Scientist: How does a nanobody grip a mostly helical patch where greasy side chains lie beside acidic ones? That is the problem posed by this DUF2007 domain-containing protein from a Gammaproteobacteria bacterium.

The target sequence is MFSRIAYSTDIAEFVLMTALLRDHGIEVLDMMRAGHVSIAGVDHGFYVQVPESQMIKARRWLTDSEFSHCVITEKTG

The starting nanobody is QVQLQESGGGLVQSGGSLRLSCAASRNIDRIYLVGWYRQAPGNQRELVASIIRSGLAAYVDSVKGRFTISRDIAENTVYLQMNSLNPEDTAVYYCKGYEFSEDSTPKYWGKGTQVTVSS

Modelled complex:
Amino acid sequence: MFSRIAYSTDIAEFVLMTALLRDHGIEVLDMMRAGHVSIAGVDHGFYVQVPESQMIKARRWLTDSEFSHCVITEKTG
Amino acid sequence: QVQLQESGGGLVQSGGSLRLSCAASRNIDRIYLVGWYRQAPGNQRELVASIIRSGLAAYVDSVKGRFTISRDIAENTVYLQMNSLNPEDTAVYYCKGYEFSEDSTPKYWGKGTQVTVSS
């Protein structure tokens, strides 16, 4: 089961977040499998998706990086 | 506000190498992400490689193993080393900077530098 932990409308940010997580042994769903289905005018962004078992670790790595602004938080943060 | 200037383009034979430079008019530490893009005639600009302030880099599949992006904080410059060039790498190469800002996310394009790879 994969969960969305970050979002960006910018492909450069998306590919770098993916590289960061994979460098730390976290599985990241690739663009072909991530379900980034854009209906015209609805969603043109990229979700970073990881296994639920790695969610906390993955979110921590992104929060401690230059991509903290991309992290989707479950609570007020 | 921030000015980006590409240089290092030119004509090179297939299998050759070039190093592109993207020099910033301000301290490059204000730019958290730099991306190299390229555009061939009739195509959209496409990402080639990107690097964040910490030095983590990412590449598109078509250039992995051949291109290396790096940054030099002291020189306020991001480099793209391009090896094993082939004619399909022919394009105008642009650098794009992403700056931290309060309410906006300023993004700056350079003017571009032409890279031509002959057979």

Colleague: It faces hydrophobic target residues I11, A12, V15, L16, A19, L20 and F67, along with T9, H69 and the acids D10, E13 and E66. Numbering is sequential along each chain, with no antibody scheme. Every structure and binding effect here is computed, not measured.

Scientist: Binder A57, in CDR2, only grazes target L16 and A19. Is A57T neutral for binding?

Colleague: No, it's predicted to be beneficial, and becomes the running best. Threonine is just as peripheral, though binder Y32 gains packing against target E13. The contacts offer no clear explanation.

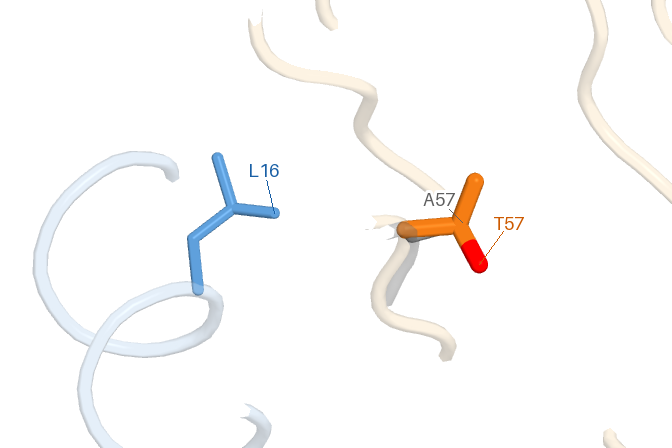
A57T beside target L16, with the old side chain gray, the new one orange and the target blue. Dashes in these pictures mark polar contacts in a single prediction; the discussion ignores those that don't recur across predictions.

Scientist: Binder Y32, in CDR1, hydrogen-bonds to target E13 and packs against E13, F67 and H69. Binder L56, in CDR2, touches target L16, L20 and F67. Tell me whether Y32S/L56F affects binding.

Colleague: It seems to: predicted binding weakens sharply, and no reliable pose emerges. Serine may leave a gap, or phenylalanine may crowd the helix, but this variant can't separate the two.

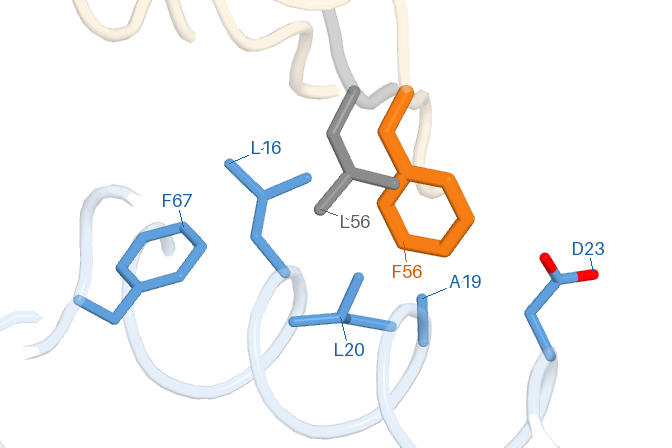
L56F with target L16, A19, L20, D23 and F67.

Scientist: Take that same leucine, against target L16, L20 and F67. Is binding lost with L56I alone?

Colleague: Yes, predicted binding declines, and the pose is uncertain. Isoleucine branches closer to the backbone, which may fit poorly with its present neighbors.

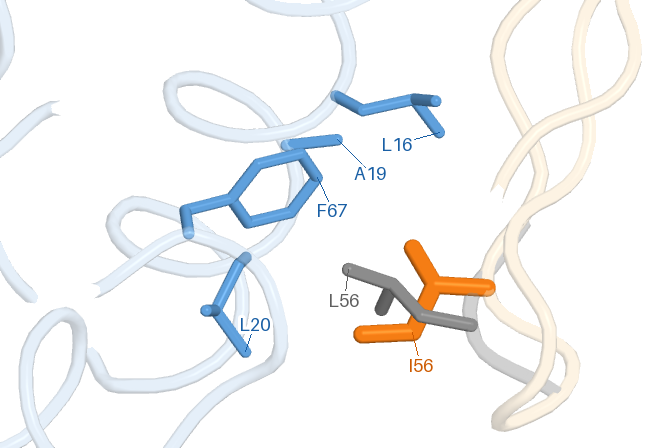
L56I with target L16, A19, L20 and F67.

Scientist: I52, in CDR2, rests against target E66 and F67. If I52S went in, would the complex be more or less stable?

Colleague: More stable in the prediction, so it carries forward. Serine hydrogen-bonds to target E66, and binder Y32 gains a hydrogen bond to target H69, although binder R53 loses its salt bridge to E66. A small hydroxyl group probably suits this acidic edge better than a hydrocarbon.

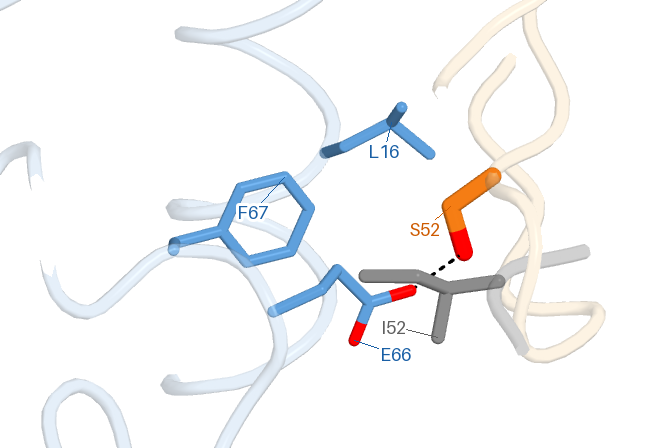
I52S with target L16, E66 and F67.

Scientist: L33, in CDR1, touches target E13 and L16. S50, in CDR2, hydrogen-bonds to the backbone of target A12 and packs against A12 and L16. Is L33F/S50D a neutral change?

Colleague: No, it's predicted to be strongly detrimental, with no dependable pose. The ring may be too large, or aspartate may bury a charge against a greasy surface.

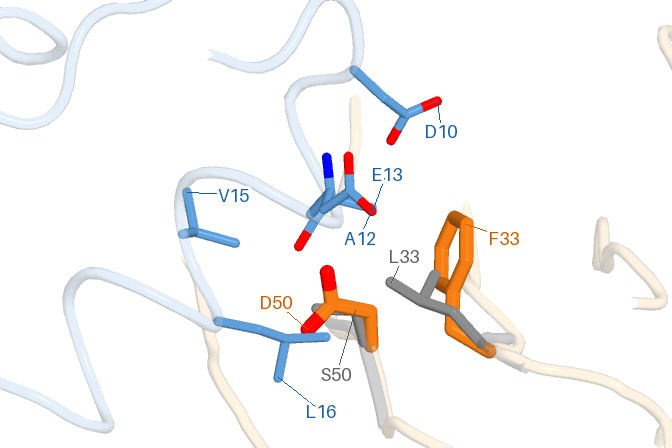
L33F/S50D laid onto the earlier design's pose, with target D10, A12, E13, V15 and L16.

Scientist: A58, in CDR2, sits against target V15 and L16, while S104, in CDR3, brushes target T9 and E13. Does A58L/S104P affect binding?

Colleague: It seems to: modelled binding is far weaker, and the binder has no convincing placement. Leucine may not fit where a methyl group did, or proline may distort the loop.

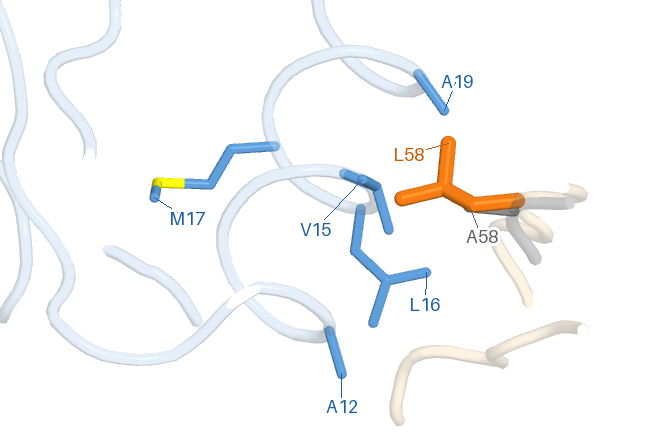
A58L laid onto the earlier design's pose, with target A12, V15, L16, M17 and A19.

Scientist: L56 still touches target L16, L20 and F67. Y98, in CDR3, packs against target D10 and hydrogen-bonds to it. Is binding lost with L56I/Y98H?

Colleague: No, the predicted gain is large, and both mutations join the running best. Isoleucine meets target L16, A19 and L20, histidine keeps the contacts with D10, and binder R53 gains a backbone hydrogen bond to target E66. L56I fared worse earlier, so histidine is tempting to credit. But I52S has arrived since, and may have changed how isoleucine fits. Neither mutation is isolated here.

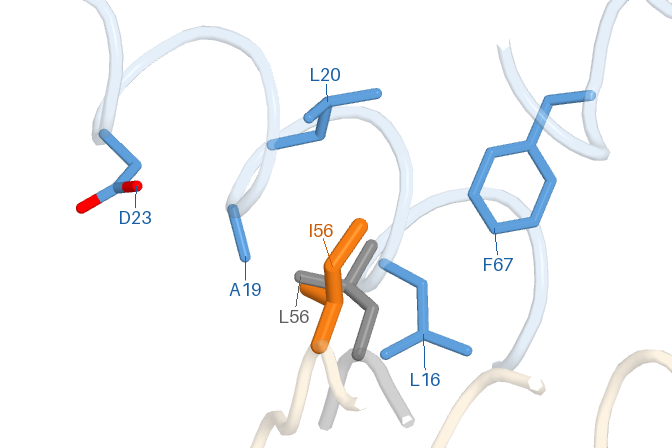
L56I with target L16, A19, L20, D23 and F67.

Scientist: K96, in CDR3, forms a salt bridge with target D10. Would K96N make the complex more or less stable?

Colleague: More stable, as computed, and it is kept. Asparagine makes no steady target contact. Elsewhere, binder S50 hydrogen-bonds to the target's A12 backbone, S52 meets target L16 and I56 meets target F67, while some contacts with target E66 go. Removing the long lysine may let the binder settle onto the hydrophobic face.

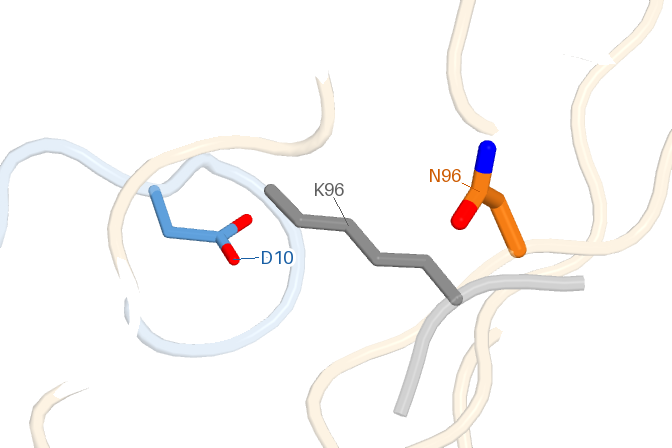
K96N with target D10.

Scientist: S52 now touches target L16 and hydrogen-bonds to E66, and P106, in CDR3, skims target D10. Is S52I/P106S neutral?

Colleague: No, it's expected to be very detrimental. Isoleucine packs against target L16, E66 and F67 but gives up the hydrogen bond, and binder Y32 loses packing against E13 and F67. S106 has no lasting contact. This fits the earlier preference for serine at 52, though losing proline could also loosen CDR3.

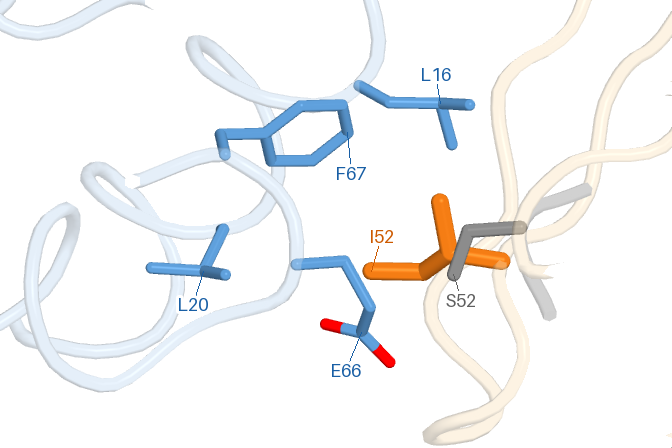
S52I with target L16, L20, E66 and F67.

Scientist: S50 packs against target A12 and L16 and bonds to the A12 backbone. T105, in CDR3, hydrogen-bonds to the backbone of target T9. Tell me whether S50N/T105V affects binding.

Colleague: It seems to: predicted binding drops steeply. Asparagine keeps serine's contacts, but valine, lacking a hydroxyl, loses hold of target T9. Either mutation could be responsible.

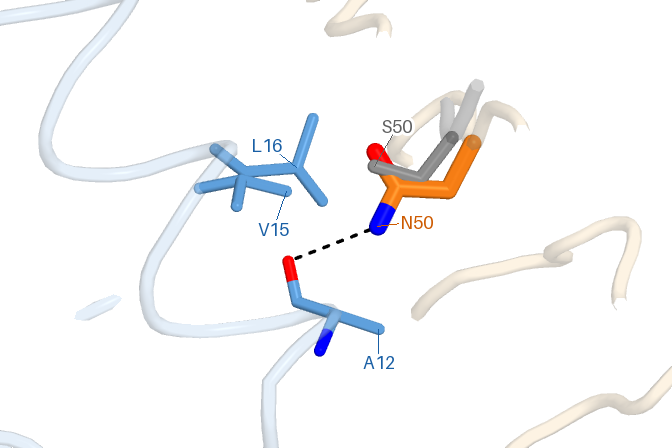
S50N with target A12, V15 and L16.

Scientist: Then take S50 alone, against target A12 and L16. Is binding lost with S50N?

Colleague: Yes, predicted binding falls steeply again, so this mutation is enough by itself. Its own contacts persist, but binder L47 leaves target A12, I56 leaves target F67, and T105 loses its bond to target T9. The larger side chain probably props the surfaces apart.

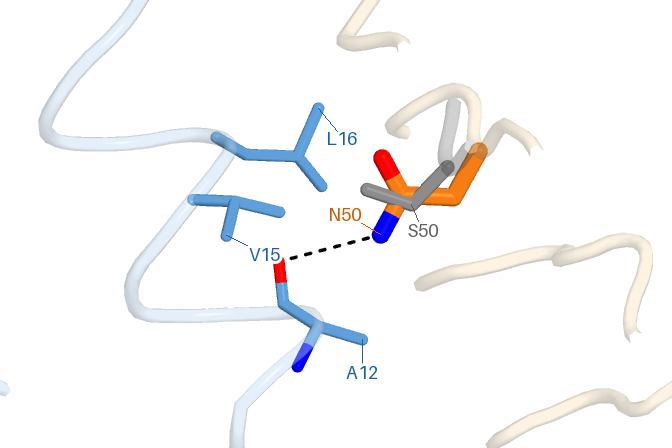
S50N with target A12, V15 and L16.

Scientist: H98 packs against target D10 and hydrogen-bonds to it. With H98K, would the complex be more or less stable?

Colleague: About equally stable in the model, so the running best stands. Lysine forms a salt bridge with target D10, while binder T105 loses its bond to target T9. Those changes may roughly cancel.

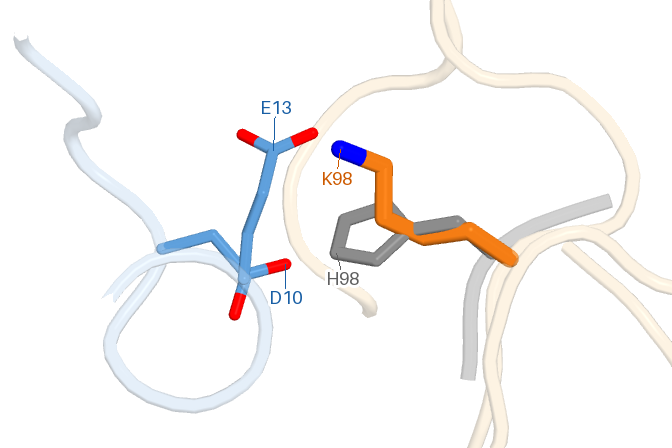
H98K with target D10 and E13.

Scientist: Is H98S, replacing that same partner of target D10, neutral?

Colleague: No, it's predicted to be detrimental. Serine hardly reaches D10, and binder L33, S52 and I56 each lose some hydrophobic contact. Binder K107 picks up a salt bridge to D10 and F100 meets target H69, apparently without compensating. Position 98 seems to need a longer hydrogen-bond donor.

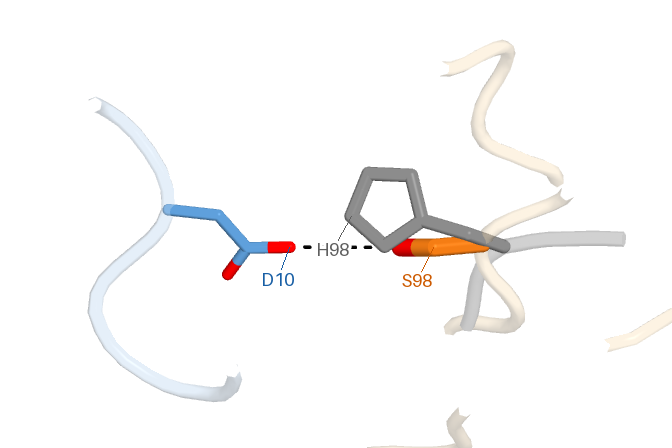
H98S with target D10.

Scientist: Y32 hydrogen-bonds to target E13 and H69 and packs against both, plus E66 and F67. S52 touches target L16 and bonds to E66. Does Y32D/S52N affect binding?

Colleague: It seems to: computed binding is much weaker, with no trustworthy pose. Aspartate would put a negative charge near target E13 and E66, and asparagine may crowd position 52. Their shares are unknown.

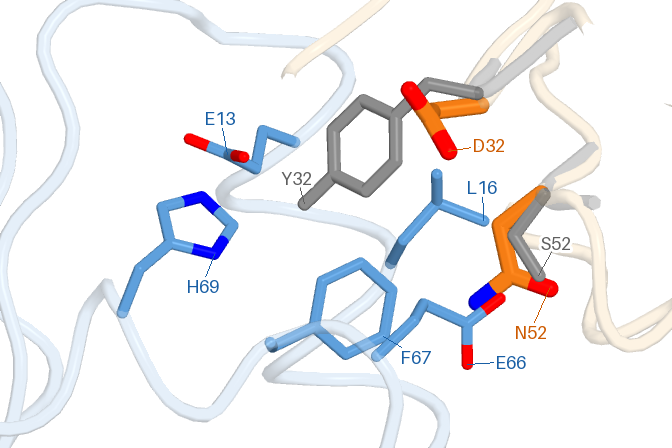
Y32D/S52N laid onto the earlier design's pose, with target E13, L16, E66, F67 and H69.

Scientist: Back to S50, nestled against target A12 and L16. Is binding lost with S50K?

Colleague: Yes, the predicted loss is large, and no credible pose is found. Asparagine, aspartate and lysine all exceed serine in size, which suggests that space is the constraint whatever the charge.

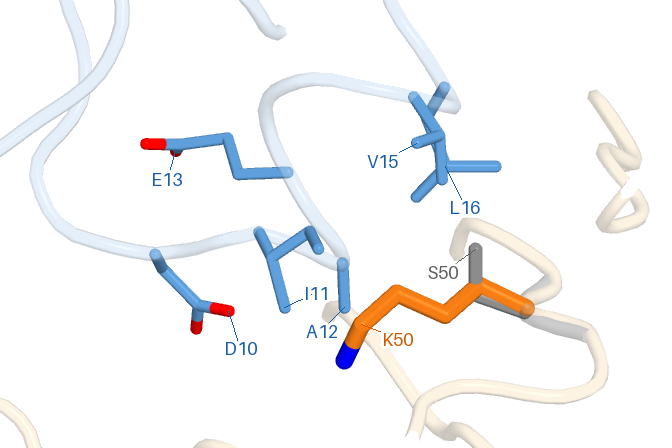
S50K laid onto the earlier design's pose, with target D10, I11, A12, E13, V15 and L16.

Scientist: Y32 spans target E13, E66, F67 and H69, and S101, in CDR3, lightly touches target E13 and H69. Would Y32L/S101L make the complex more or less stable?

Colleague: Less stable, by prediction. Neither leucine holds a steady contact, and binder I56 and T105 lose target F67 and T9, respectively. Hydrophobic bulk probably can't replace tyrosine's ring and hydroxyl, though S101L may contribute.

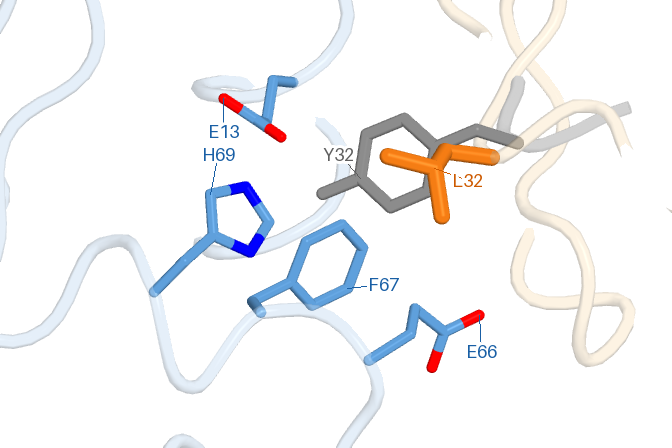
Y32L with target E13, E66, F67 and H69.

Scientist: Which design is best overall?

Colleague: The one carrying I52S/L56I/A57T/K96N/Y98H. It is predicted to bind far better than the start, with a confidently modelled interface.

Its sequence is QVQLQESGGGLVQSGGSLRLSCAASRNIDRIYLVGWYRQAPGNQRELVASISRSGITAYVDSVKGRFTISRDIAENTVYLQMNSLNPEDTAVYYCNGHEFSEDSTPKYWGKGTQVTVSS

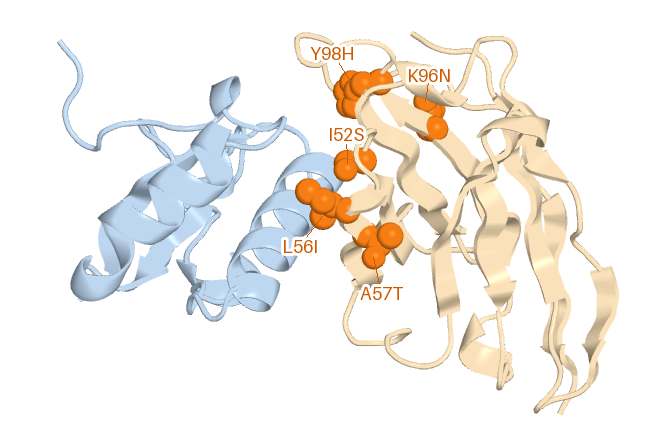
The final complex, with the target pale blue, the binder pale orange and side chains that differ from the start as orange spheres.

Scientist: So what does this target want from a binder?

Colleague: The predictions favor a close hydrophobic fit surrounded by hydrogen bonds. Binder L33, framework L47, I56 and A58 cover the greasy face around target A12, V15, L16 and L20, with a small serine at 50 reaching the A12 backbone. Around them, binder Y32 engages target E13 and H69, S52 and S54 bond to target E66, and T105 meets the target's T9 backbone. Target D10 suits histidine or lysine at binder 98, while asparagine is favored over lysine at 96.

The predictions argue against enlarging position 50 or shortening 98 to serine. Replacing Y32, or adding bulk at 33, 52, 56 or 58, also looks unfavorable, although that evidence comes mostly from paired mutations.